Editing a nanobody against a bacterial carbon storage regulator

An arginine on one strand of the target marked this site, with a leucine-bearing helix on one side and a polar strand and loop on the other. The target was the carbon storage regulator of the Stutzerimonas stutzeri group, and the binder was a 119-residue nanobody. Every structure and binding outcome here was computed rather than measured.

Target sequence: MGKLLINRNRGQRVRLGVAEGHDPAELIRQLMTEGIWIEGEWVEARGQFRLVIEAPDGVQVLREELLANVR

Starting nanobody: QVKLEESGGGLVQAGRSLRLSCAASEHTFSRYDMGWFRQAPGKERESVAVIQSSDGSTSYADSVKGRFTISRDNAKKTLYLQMNSLKPEDTAVYYCAAVDNTINTEISWGQGTQVTVSS

Numbering runs sequentially along each chain, without an antibody scheme. In the starting model, the arginine, target R63, was met by D33 of the binder's CDR1 and by CDR3, which also ran along target N7 to Q12. CDR2 lay against target Q60 to L62, and the framework covered target L66, L67 and V70. This design served as the current lead until a mutant outranked it.

1. The first edit was T to N at position 105, in CDR3, where the threonine had no steady contact with the target. The calculation suggested poorer binding than for the current lead. No reliable pose emerged, so the contacts offered no explanation.

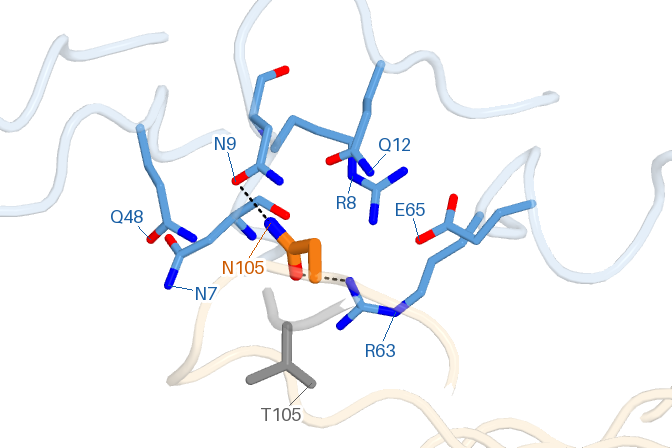
T to N at binder position 105 near target N7, R8, N9 and Q12, with the old side chain in gray, the new one in orange and target residues in blue. In every panel, a dashed line is a polar contact in that particular model; the text follows the consensus of the predictions, so the two can differ.

2. This mutant combined S to D at position 59, D to N at 100, T to S at 102 and I to L at 103. In CDR2, S59 had grazed target R15, Q60, L62 and L67. In CDR3, D100 had no lasting contact, while the backbone of T102 hydrogen-bonded to target N7 and R46, and that of I103 to Q48. The mutant was predicted to bind far less tightly than the current lead. It could not be placed with confidence, and no single edit could be blamed.

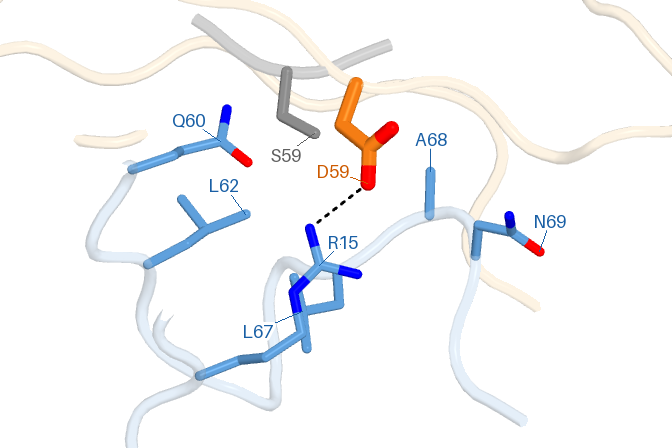
S to D at binder position 59, with target R15, Q60, L62 and L67.

3. V to E at position 99 replaced a CDR3 valine that rested against target R63 and L66. Predicted binding was greatly diminished, and the model found no convincing pose. A glutamate might seem a natural partner for the arginine, but it probably put a poorly solvated charge against the leucine, close to target E65.

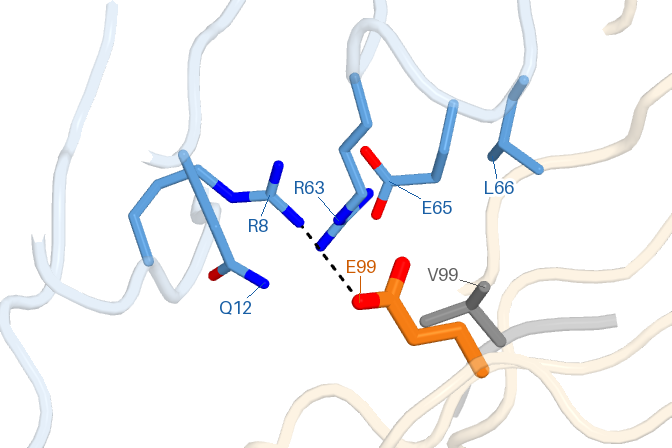
V to E at binder position 99, with target R63, E65 and L66.

4. D to G at position 100 removed a CDR3 side chain that had no steady partner on the target. The calculation pointed to much poorer binding, with no dependable pose. Lost contacts could not account for this; glycine may have changed the shapes available to the loop.

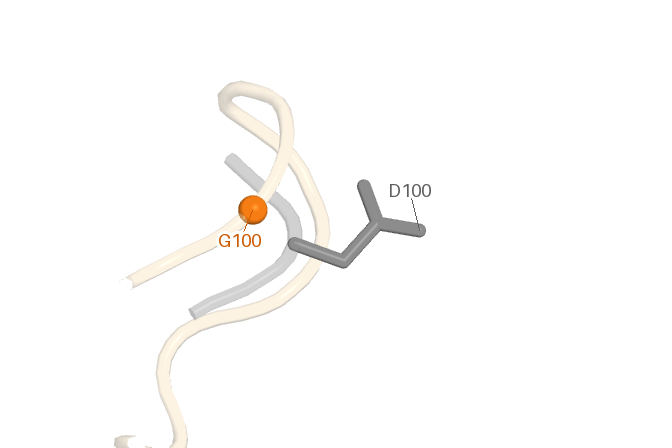
D to G at binder position 100, with no target residue close enough to be drawn.

5. Four CDR3 edits came together: D to G at position 100, I to E at 103, N to T at 104 and T to N at 105. D100 and T105 had lacked steady contacts, and I103 had bonded to target Q48 through its backbone. N104 had packed on target N7 and R8 and hydrogen-bonded to R8, N9, Q12 and R63. The mutant was predicted to bind more tightly and became the current lead, with all four edits carried forward. G100 brushed target R63, E103 kept the backbone bond to Q48, and the backbone of T104 bonded to N9. N105 now packed on target N7 and hydrogen-bonded to its backbone and to Q12, while binder N101 gained packing on target I6. The edits at 100 and 105 had each fared badly alone, so the gain probably depended on the loop settling differently as a whole.

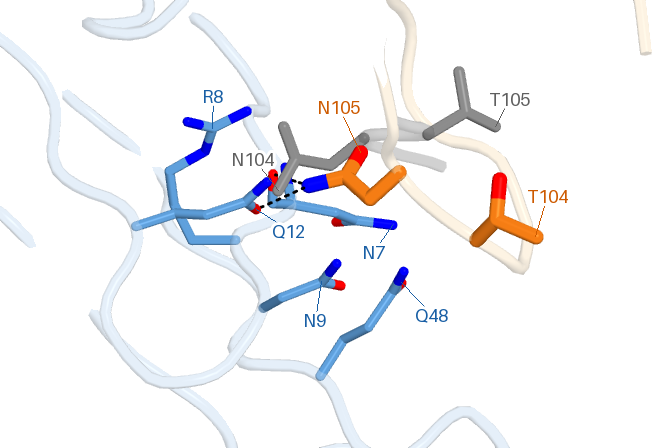
N to T at binder position 104 and T to N at 105, with target N7, R8, N9, Q12 and Q48 and the old binder laid onto the new pose.

6. N to D at position 101 changed a CDR3 amide that packed on target I6 and N7 and hydrogen-bonded to R63 and the backbone of L5 and N7. Predicted binding was diminished. D101 kept only a hydrogen bond to target N7, and binder N105 lost its packing there. Aspartate is similar in size but cannot donate hydrogen bonds, which probably made it a poor partner for the strand's carbonyls.

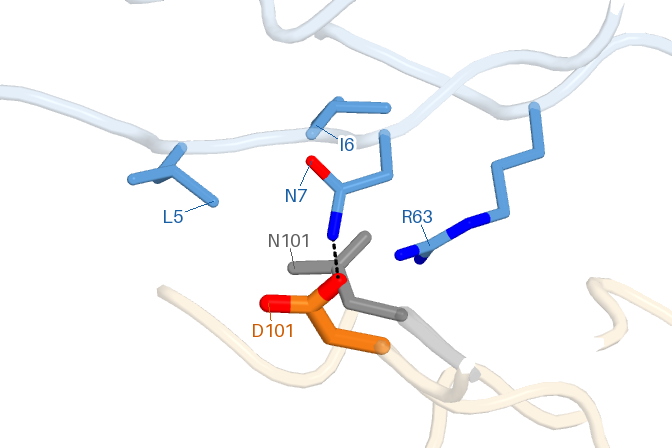
N to D at binder position 101, with target L5, I6, N7 and R63.

7. D to W at position 33 replaced the CDR1 aspartate that formed a salt bridge with target R63. The calculation suggested far poorer binding and gave no trustworthy pose. Tryptophan can stack on arginine, but here the lost charge, the added bulk or both likely outweighed that.

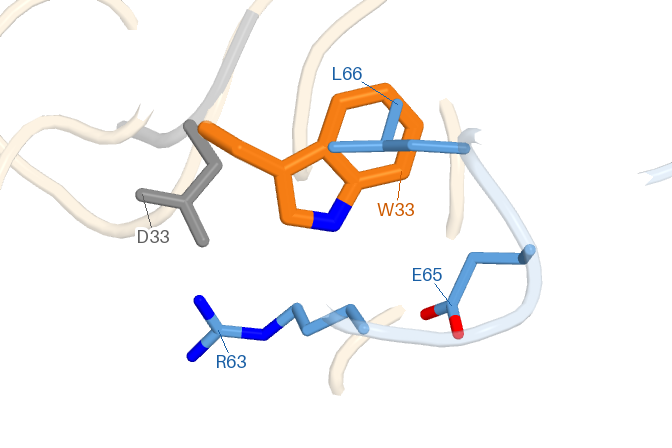
D to W at binder position 33, laid onto the earlier design's pose, with target R63, E65 and L66.

8. This mutant carried Q to E at position 52, G to S at 100, N to S at 101 and I to V at 107. Q52, in CDR2, had packed on target L62 and bonded to the backbone of V61. G100 had brushed target R63, N101 had bridged the L5 to N7 strand and R63, and I107 had leaned on E65. The mutant was expected to bind much less tightly than the current lead, and its placement was uncertain. Losing the amide at 101 plausibly contributed, though the edits were not separated.

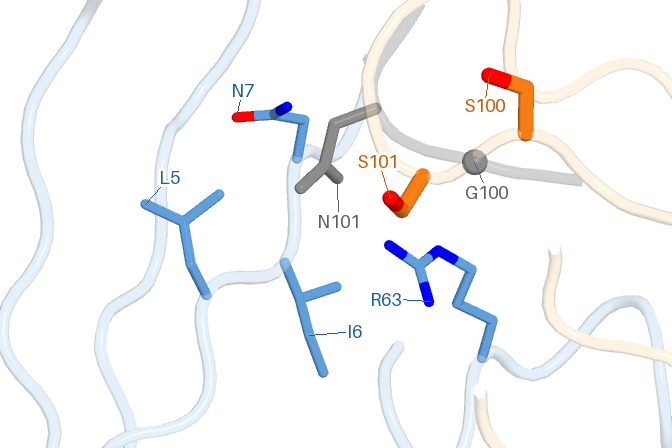
N to S at binder position 101 and G to S at 100, with target L5, I6, N7 and R63.

9. Q to V at position 52 exchanged the glutamine that lay on target L62 and hydrogen-bonded to the V61 backbone. Predicted binding was enhanced, and this mutant became the current lead. V52 gave up the hydrogen bond and packed on target Q60. A compact, branched side chain may have fitted this strand with less cost in flexibility and desolvation than a long polar one.

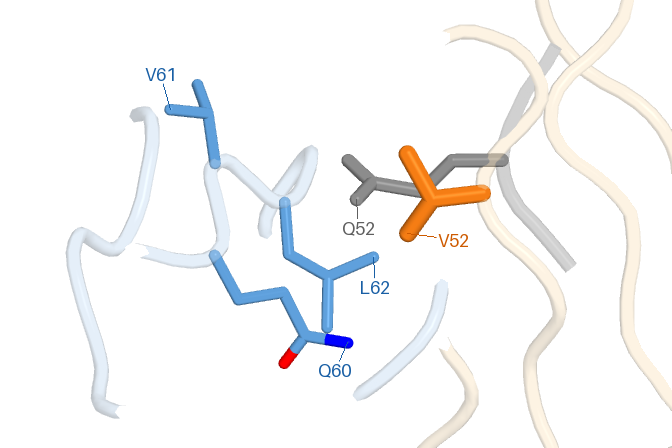
Q to V at binder position 52, with target Q60, V61 and L62.

10. S to A at position 59 took the hydroxyl from a serine that only skimmed target R15, Q60, L62 and L67. The calculation suggested better binding, and the edit was kept in the current lead. A59 made only light contact with target Q60 and L62, so the contacts explained little. Shedding an unpaired hydroxyl beside a leucine may have helped.

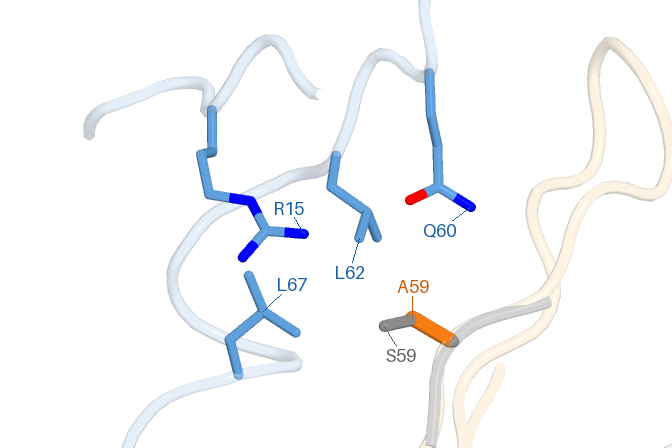
S to A at binder position 59, with target R15, Q60, L62 and L67.

11. The edits were V to I at position 99, G to S at 100, E to I at 103 and N to I at 105. V99 had packed on target R63 and L66, G100 had grazed R63, the E103 backbone had bonded to Q48, and N105 had bonded to N7 and Q12. The mutant was predicted to bind far less tightly than the current lead. I99 additionally reached target E65, contacts at 100 and 103 were unchanged, and I105 packed on N7, R8, N9 and Q48 without hydrogen bonds. Backbone bonds from binder T102 to target R46 and from binder T104 to target N9 disappeared. The extra packing apparently did not make up for the lost polar pairing.

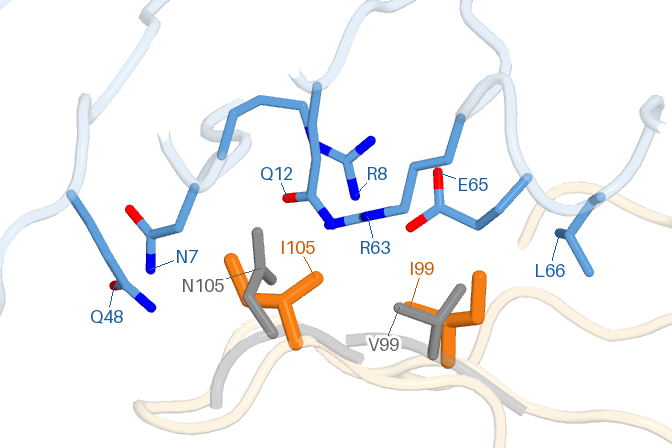
N to I at binder position 105 and V to I at 99, with target N7, R8, Q12, R63, E65 and L66.

12. This mutant joined S to N at position 54, D to E at 55, T to A at 102 and N to V at 105. In CDR2, S54 and D55 had just reached target L4 and V59, respectively. The T102 backbone had bonded to target R46 and Q48, and N105 to N7 and Q12. Predicted binding was greatly diminished. N54 packed on target L4 and E55 stayed peripheral, while A102 lost its backbone bonds. V105 packed against the target loop and kept a backbone bond to Q12, but binder T104 lost its bond to N9. Weakened CDR3 pairing was again a plausible cause, though no edit was isolated.

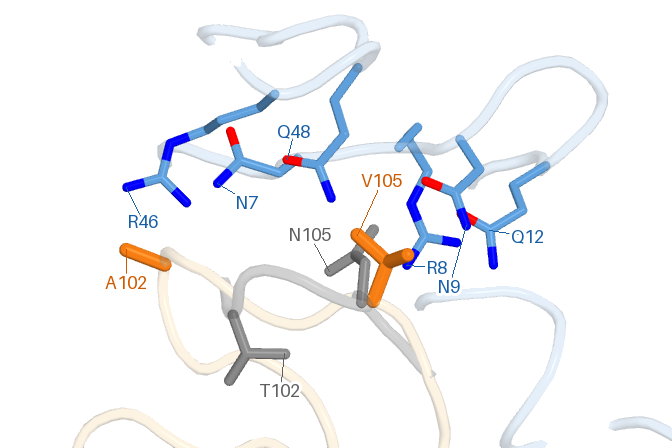
N to V at binder position 105 and T to A at 102, with target N7, R8, N9, Q12, R46 and Q48.

13. S to R at position 57 lengthened a CDR2 residue that packed on target Q60 and hydrogen-bonded to it. The calculation pointed to poorer binding. The arginine bonded instead to the backbone of target D57 and V59, and binder K65 formed a salt bridge with target E20. These probably exposed contacts seemed to be worth less than the short serine's fit against Q60.

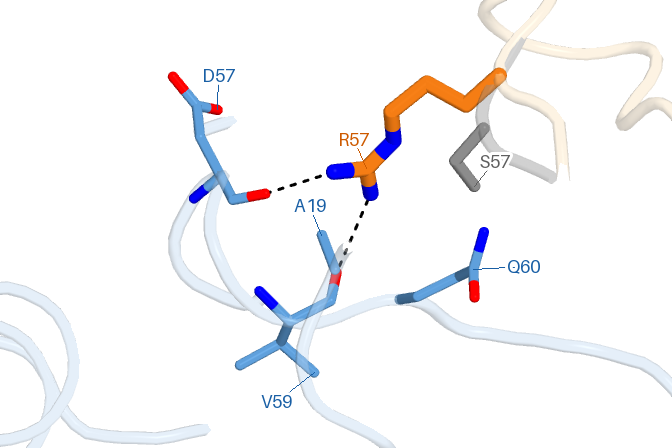
S to R at binder position 57, with target A19, D57, V59 and Q60.

14. Here the edits were D to E at position 33, V to Y at 50, S to T at 54 and N to D at 101. D33 had paired with target R63, V50 had packed on L62 and L66, S54 had brushed L4, and N101 had bonded to L5, N7 and R63. The mutant was expected to bind far less tightly than the current lead, and no pose was credible. The edit at 101 had already been unfavorable alone, and a tyrosine may have crowded the target leucines.

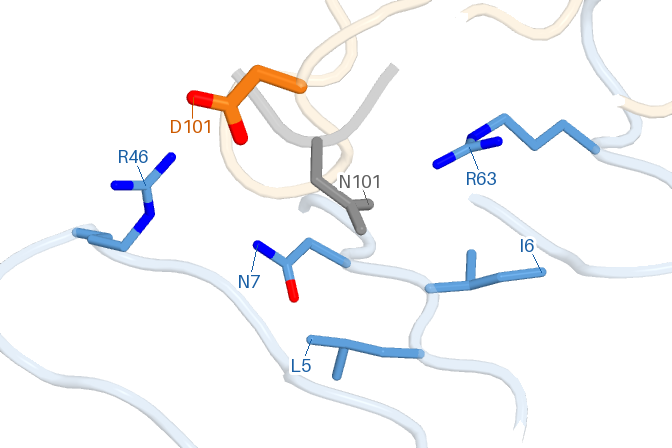
N to D at binder position 101, laid onto the earlier design's pose, with target L5, I6, N7, R46 and R63.

15. N to G at position 105 removed the side chain of a residue that packed on target N7 and hydrogen-bonded to N7 and Q12. Predicted binding was about the same, and the current lead stayed. G105 retained only the backbone bond to target Q12. The asparagine side chain thus appeared dispensable in this loop, despite its contacts.

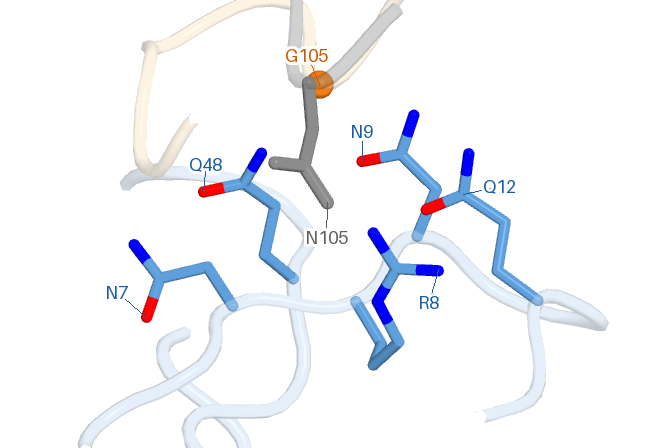
N to G at binder position 105, with target N7, R8, N9, Q12 and Q48.

16. A further edit, N to A at position 101, removed the amide lying between the target's L5 to N7 strand and R63. The calculation suggested poorer binding. A101 had no steady contact, and binder T102 lost its backbone bonds to target R46 and Q48. Binder E103 gained a salt bridge with target R46, and binder N105 bonded to target N9 and R63, without making up the loss. As with aspartate, the result implied that the amide helped hold the loop in place.

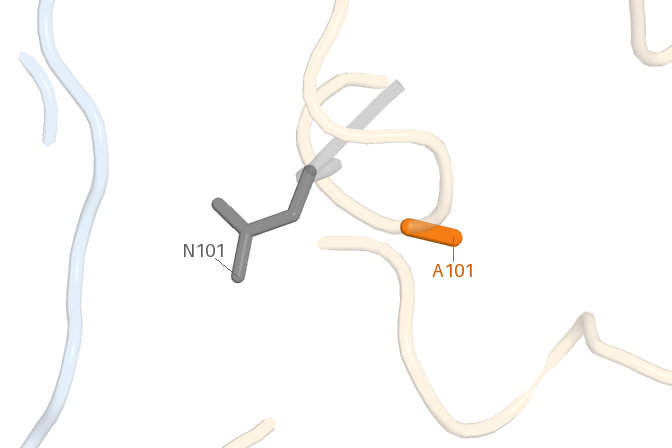
N to A at binder position 101, with the old binder laid onto the new pose and no target residue close enough to be drawn.

The best design overall was mutant 10, which carried V52, A59, G100, E103, T104 and N105. It was predicted to bind far better than the starting nanobody, although confidence in its modelled interface was only moderate.

Final nanobody: QVKLEESGGGLVQAGRSLRLSCAASEHTFSRYDMGWFRQAPGKERESVAVIVSSDGSTAYADSVKGRFTISRDNAKKTLYLQMNSLKPEDTAVYYCAAVGNTETNEISWGQGTQVTVSS

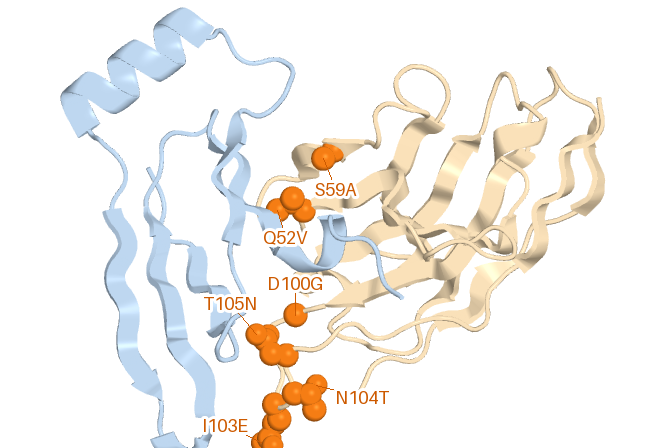
The whole final complex, with the target in pale blue, the binder in pale orange and the side chains that differ from the start as orange spheres.

For this target, the predictions favored a binder that met R63 with an aspartate at position 33, a valine at 99 and an asparagine at 101, whose amide also engaged the target's L5 to N7 strand. They favored a CDR3 whose backbone at 102 to 105 paired with target R46, Q48, N9 and Q12. That stretch responded to edits as a unit, and position 105 accepted asparagine or glycine in the final loop. Along target Q60 to L62, small side chains did best: valine at 52, serine at 57 and alanine at 59. Binder F37, V50 and W109 gave nonpolar cover to target L62, L66 and V70, and binder R45 and S47 bonded to the target backbone, though none of these was tested alone.

The predictions argued against tryptophan at 33, glutamate at 99, aspartate or alanine at 101, and arginine at 57. Less firmly, since the edits came in groups, they also disfavored trading CDR3 backbone hydrogen bonds for hydrophobic packing on the target's polar loop.